Scientist: The target is a reverse transcriptase RNase H-like domain-containing protein from Phaseoleae, possibly just one domain, and the binder is a nanobody.

Target: MAMKNNLSERLTSAPVLVIPEVGRPFDVFCDASHQGLGCVLMQEKRVVAYASRQLKVHERNYPTHDLELAAVVFALKIWRHYLYGARFQVFSDHKSLKYLFDQKELNMRQRRWMEFLKDYDFQLMYHPGKANVVADALSRK

Starting nanobody: EVQLVESGGGVVQPGGSLRLSCVASRITFSDTGMAWYRQTPGNQRDWLATILSGGLKMYADSVKGRFTVSRDNAKNTVYLQMNSLRPEDTALYYCRDMRGGYWGQGTLVTVSS

Where is the site?

Colleague: It spans target helices carrying F101, M114 and K118, a strand from D121 to L124, and loop residues including R87 and L106. Numbering is sequential along each chain, with no antibody scheme. All structures and outcomes here are computed, and none is experimentally confirmed.

Scientist: Take R99->L with Y102->L in the nanobody's CDR3. R99 rests against target F101 and pairs backbones with L124, while Y102 grazes target R87 and Q123.

Colleague: Predicted binding is sharply reduced from the start. No reliable pose emerges, and neither mutation can be singled out.

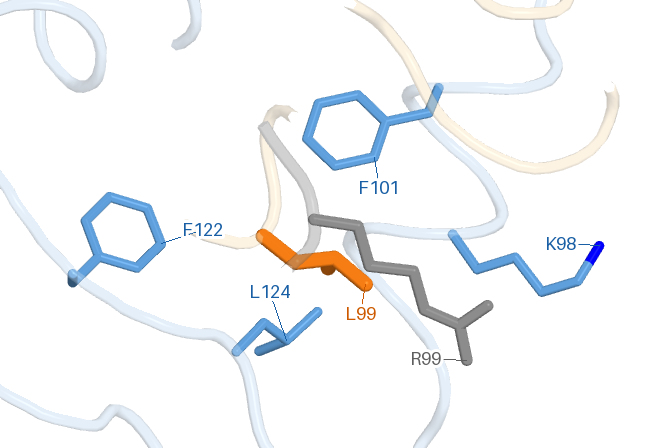
R99->L near target F101 and L124, with the old side chain gray, the new one orange and target residues blue. Only one of the repeated predictions is pictured each time, with dashes for its possible hydrogen bonds; some don't hold up in repeat predictions, and the text doesn't count them.

Scientist: What about S53->R in CDR2? The serine hydrogen-bonds to target D102 and the backbone of F101.

Colleague: The modelled interaction gets much weaker, with no dependable pose. Arginine could complement aspartate's charge, but is probably too long here.

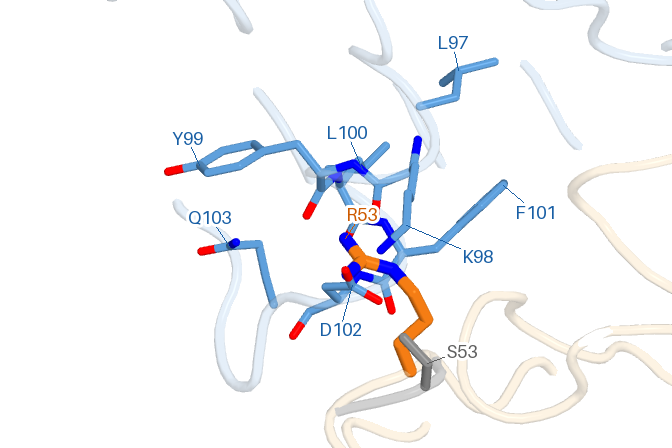
S53->R near target F101 and D102.

Scientist: And R99->Y alone, where the arginine meets target F101 and L124?

Colleague: That is computed to be very unfavorable. The nanobody's placement becomes uncertain; perhaps a rigid ring cannot fit where arginine can bend.

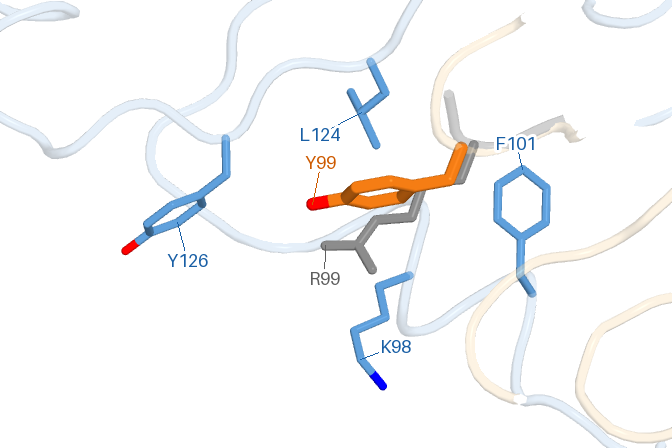
R99->Y near target F101, L124 and Y126.

Scientist: CDR2's L56 lies against target L106. How does L56->R fare?

Colleague: It is predicted to weaken binding greatly, leaving no convincing pose. A positive charge may suit neither greasy L106 nor nearby target R111.

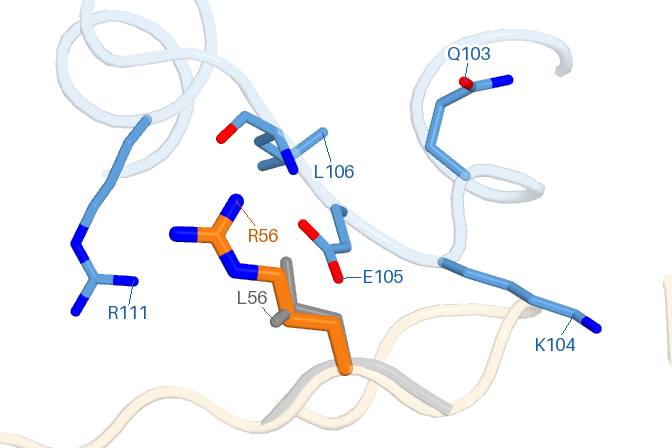
L56->R near target L106 and R111.

Scientist: Consider S53->N with CDR3's G100->K. The serine bonds to target F101 and D102; the glycine brushes R87 and Q123.

Colleague: Predicted binding is heavily reduced, and the pose is unresolved. Both add bulk, and lysine might repel target R87, but their effects are inseparable.

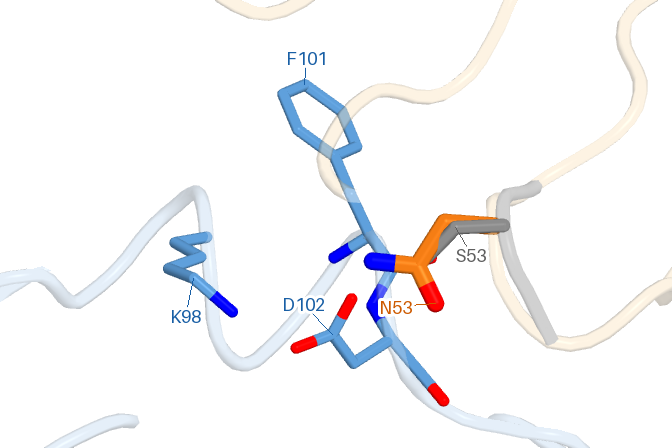
S53->N near target K98, F101 and D102.

Scientist: Suppose S53->A comes with M58->R, also in CDR2. S53 bonds to target F101 and D102, and M58 leans on R111 and M114.

Colleague: The modelled interaction gets far weaker, without a trustworthy pose. Losing the hydroxyl or adding charge near target R111 could each be responsible.

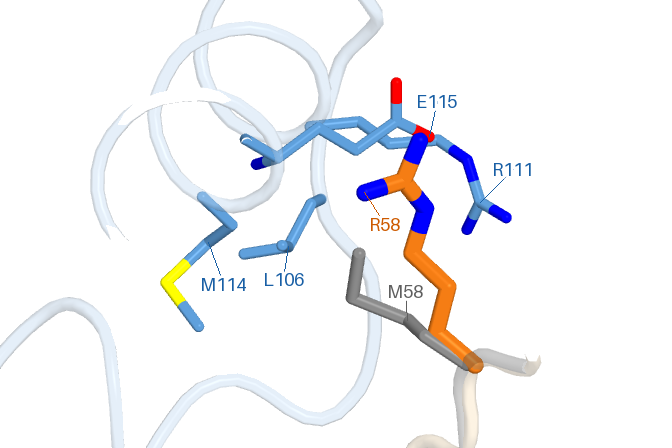
M58->R near target R111, M114 and E115.

Scientist: What of L56->F with R99->A? The leucine touches target L106, and the arginine F101 and L124.

Colleague: Predicted binding is greatly improved, and both mutations carry forward in the best design so far. F56 reaches target R111 as well as L106, while A99 keeps the F101 contact and L124 backbone bond. The ring may cover more surface, and arginine's length seems dispensable, but neither earns the credit alone.

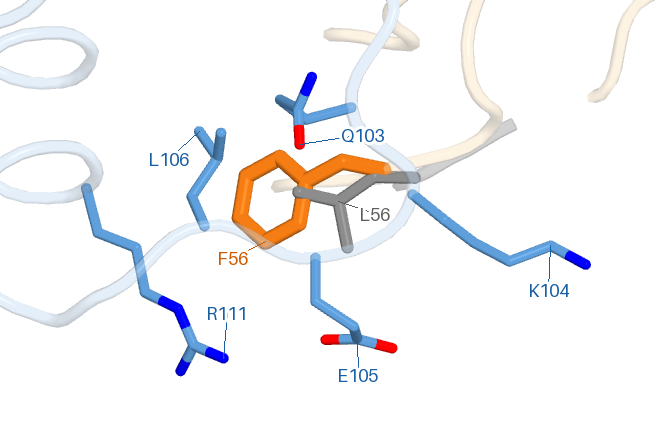
L56->F near target L106 and R111.

Scientist: On that design, what does S53->I do to the serine's bonds with target F101 and D102?

Colleague: It is computed to be strongly unfavorable, and no clear pose remains. Branched, nonpolar isoleucine cannot replace a hydroxyl, consistent with this position wanting something both small and polar.

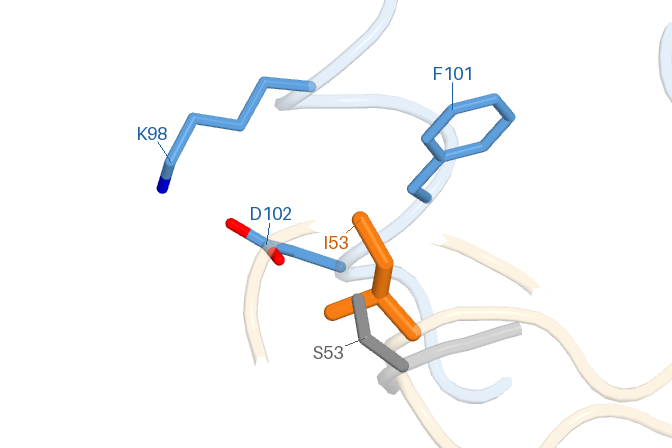
S53->I near target K98, F101 and D102.

Scientist: CDR3's R96 hydrogen-bonds to the target backbone at Y120 and F122. What happens with R96->G?

Colleague: Predicted binding is drastically reduced. The docking is uncertain, plausibly because glycine has no side chain to reach that backbone.

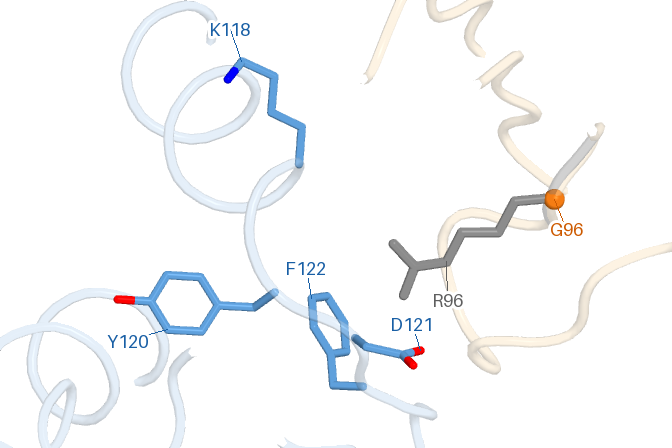
R96->G near target Y120, D121 and F122.

Scientist: Now combine F56->L with R96->H. The ring covers target L106 and R111; the arginine holds Y120 and F122.

Colleague: The modelled interaction gets much weaker than in the best design so far. The nanobody sits differently, with L56 against target F101 and F122 and H96 lacking a steady partner. Leucine supported the original pose at the start, so the shorter histidine is the likelier cause of the shift.

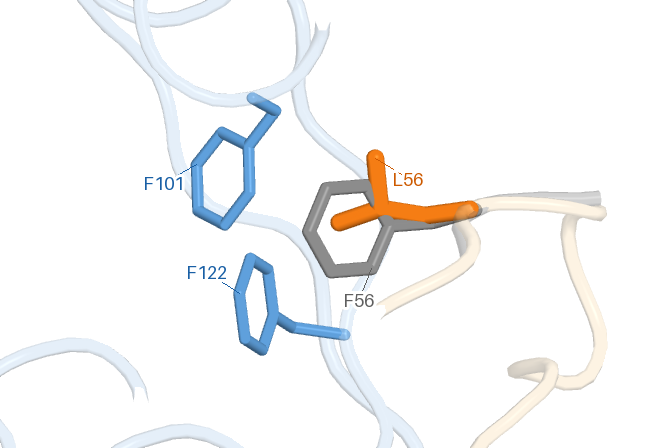
F56->L near target F101 and F122.

Scientist: G54 in CDR2 pairs backbones with target F101. How about G54->L?

Colleague: It is predicted to weaken binding severely, with no settled pose. Such a close approach may leave no room for leucine.

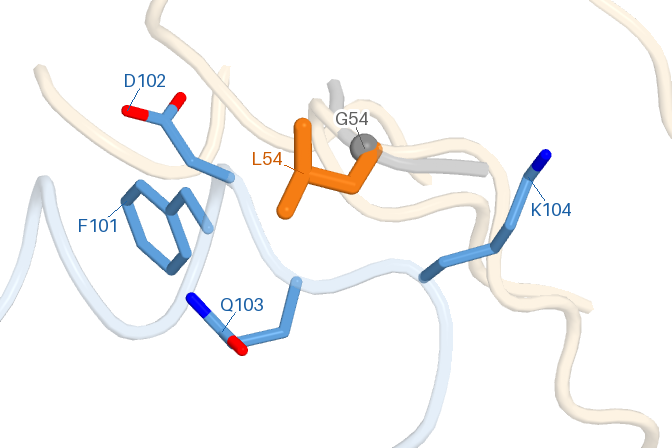
G54->L near target F101, D102 and Q103.

Scientist: And G100->A, where the glycine only skims target R87 and Q123?

Colleague: Predicted binding is reduced. Alanine makes the same faint contacts, so they don't explain the loss; the loop may need glycine's flexibility.

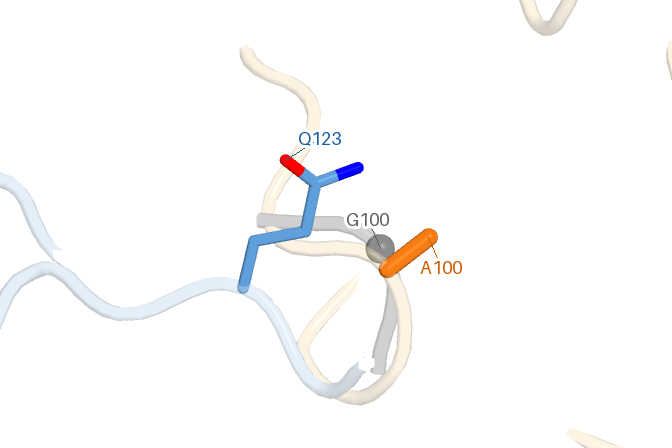
G100->A near target Q123.

Scientist: What if F56->V replaces the ring lying on target L106 and R111?

Colleague: That is computed to be highly unfavorable, and the pose is undetermined. Valine is hydrophobic too, but probably too short to cover this patch.

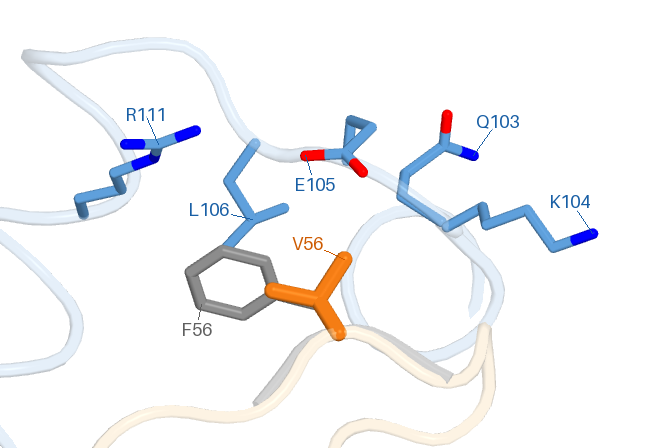
F56->V near target L106 and R111.

Scientist: Take F56->Y with R96->M. Again, F56 contacts target L106 and R111, and R96 bonds to Y120 and F122.

Colleague: The modelled interaction gets far weaker, with no credible pose. Methionine cannot reproduce arginine's hydrogen bonds, which might suffice as an explanation, so tyrosine's own effect stays unknown.

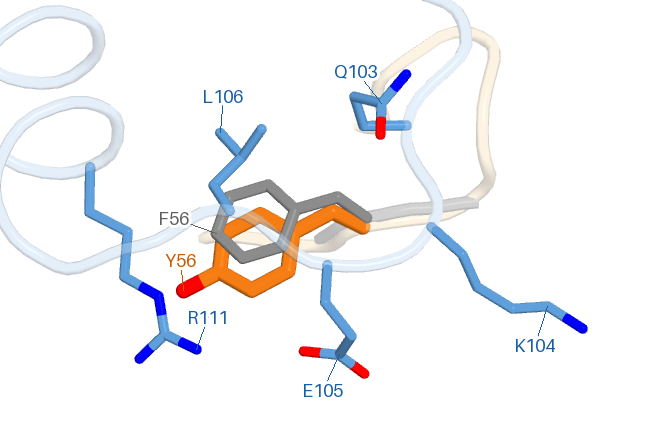
F56->Y near target E105, L106 and R111.

Scientist: How does R96->Y alone fare against the target backbone at Y120 and F122?

Colleague: Predicted binding is steeply reduced, and placement is unreliable. Tyrosine can donate a hydrogen bond, but apparently cannot stand in for arginine's charged, branched tip.

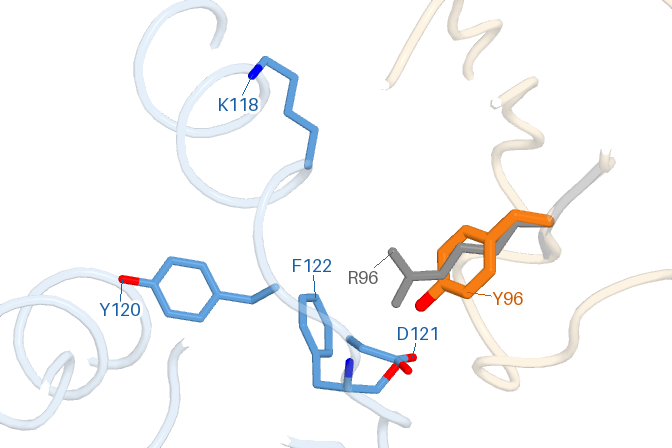
R96->Y near target Y120, D121 and F122.

Scientist: In CDR3, A99 touches target F101 and L124, and G101's backbone bonds to target R87. What about A99->I with G101->I?

Colleague: Together they are predicted to weaken binding greatly. No firm pose appears; either branched side chain could crowd the loop.

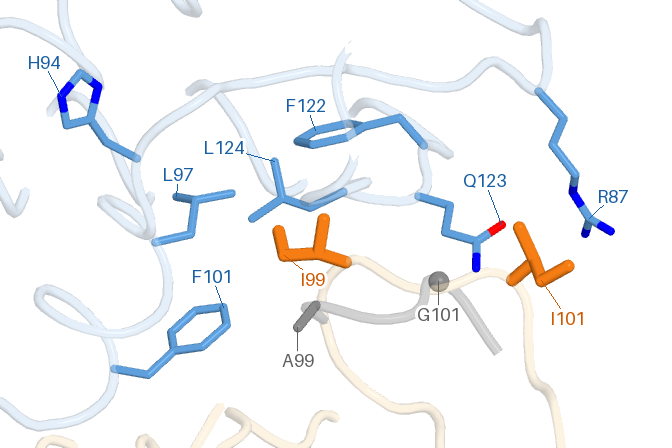
A99->I and G101->I near target R87, F101 and L124.

Scientist: And A99->K alone, at that contact with target F101 and L124?

Colleague: It is computed to be very unfavorable, leaving the pose in doubt. Length and charge near target K98 may hurt, although the starting arginine held a pose, so the explanation is incomplete.

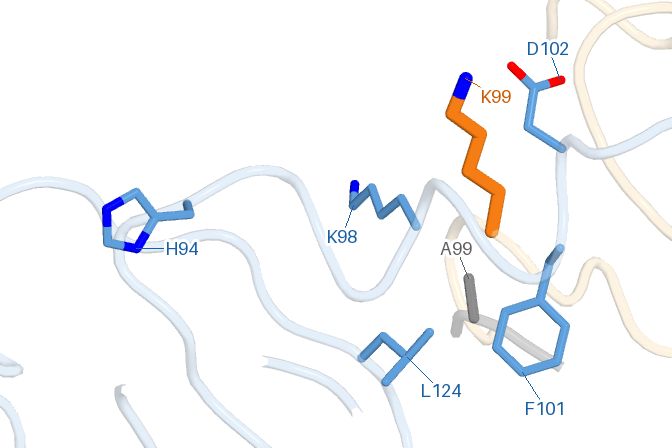
A99->K near target K98, F101 and L124.

Scientist: T50 in CDR2 has no lasting contact with the target. What does T50->Y do?

Colleague: The modelled interaction gets much stronger, and the mutation is kept. Y50 nestles against target M114 and K118 and hydrogen-bonds to their backbones, while the nanobody's M58 loses its M114 contact. Tyrosine probably fills space threonine cannot reach, offering a ring for packing and a hydroxyl for the helix backbone.

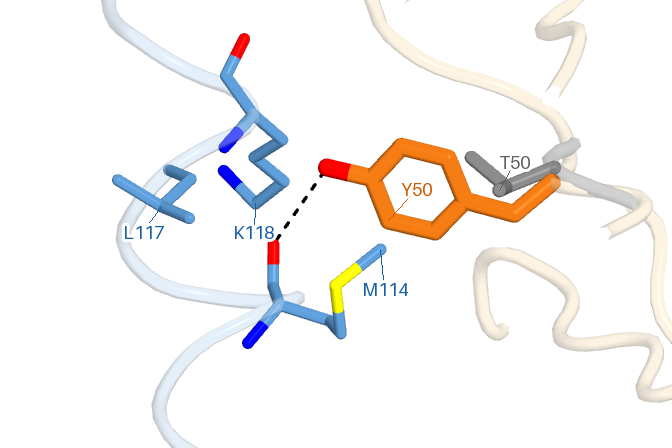
T50->Y near target M114, L117 and K118.

Scientist: Which design is best overall?

Colleague: The one carrying T50->Y, L56->F and R99->A. Its predicted binding is greatly improved over the start, and its modelled interface is confident.

Final nanobody: EVQLVESGGGVVQPGGSLRLSCVASRITFSDTGMAWYRQTPGNQRDWLAYILSGGFKMYADSVKGRFTVSRDNAKNTVYLQMNSLRPEDTALYYCRDMAGGYWGQGTLVTVSS

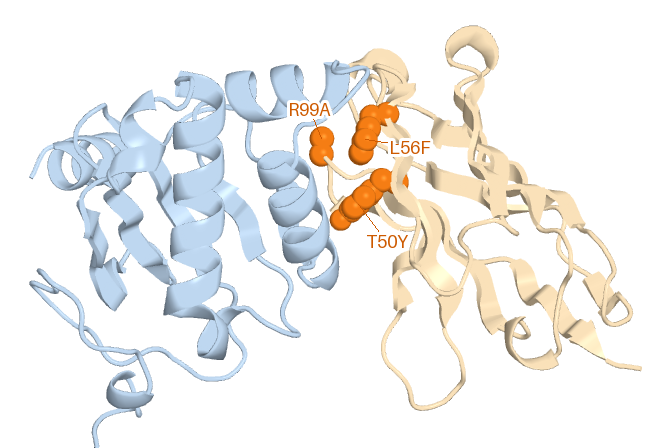
The final complex, with the target pale blue, the nanobody pale orange and the side chains at 50, 56 and 99 as orange spheres.

Scientist: So what does this target want from a binder?

Colleague: The predictions favor aromatic side chains in CDR2: Y50 against target M114 and K118, and F56 across target E105, L106 and R111. They favor small residues where backbones meet, with S53, G54 and A99 around target F101, and glycine at nanobody position 100 near target R87. Nanobody R96 should keep its long, charged side chain, which bonds to the target backbone at Y120 and F122 and forms a salt bridge with D121.

Other nanobody contacts persist but go untested: D31 with target K98, Y37 and W47 with K118, L52 and M98 with F101, and W103 with D121. On the nanobody, the predictions argue against bulk at 53, 54 and 100, tyrosine or lysine at 99, arginine or valine at 56, and replacing R96.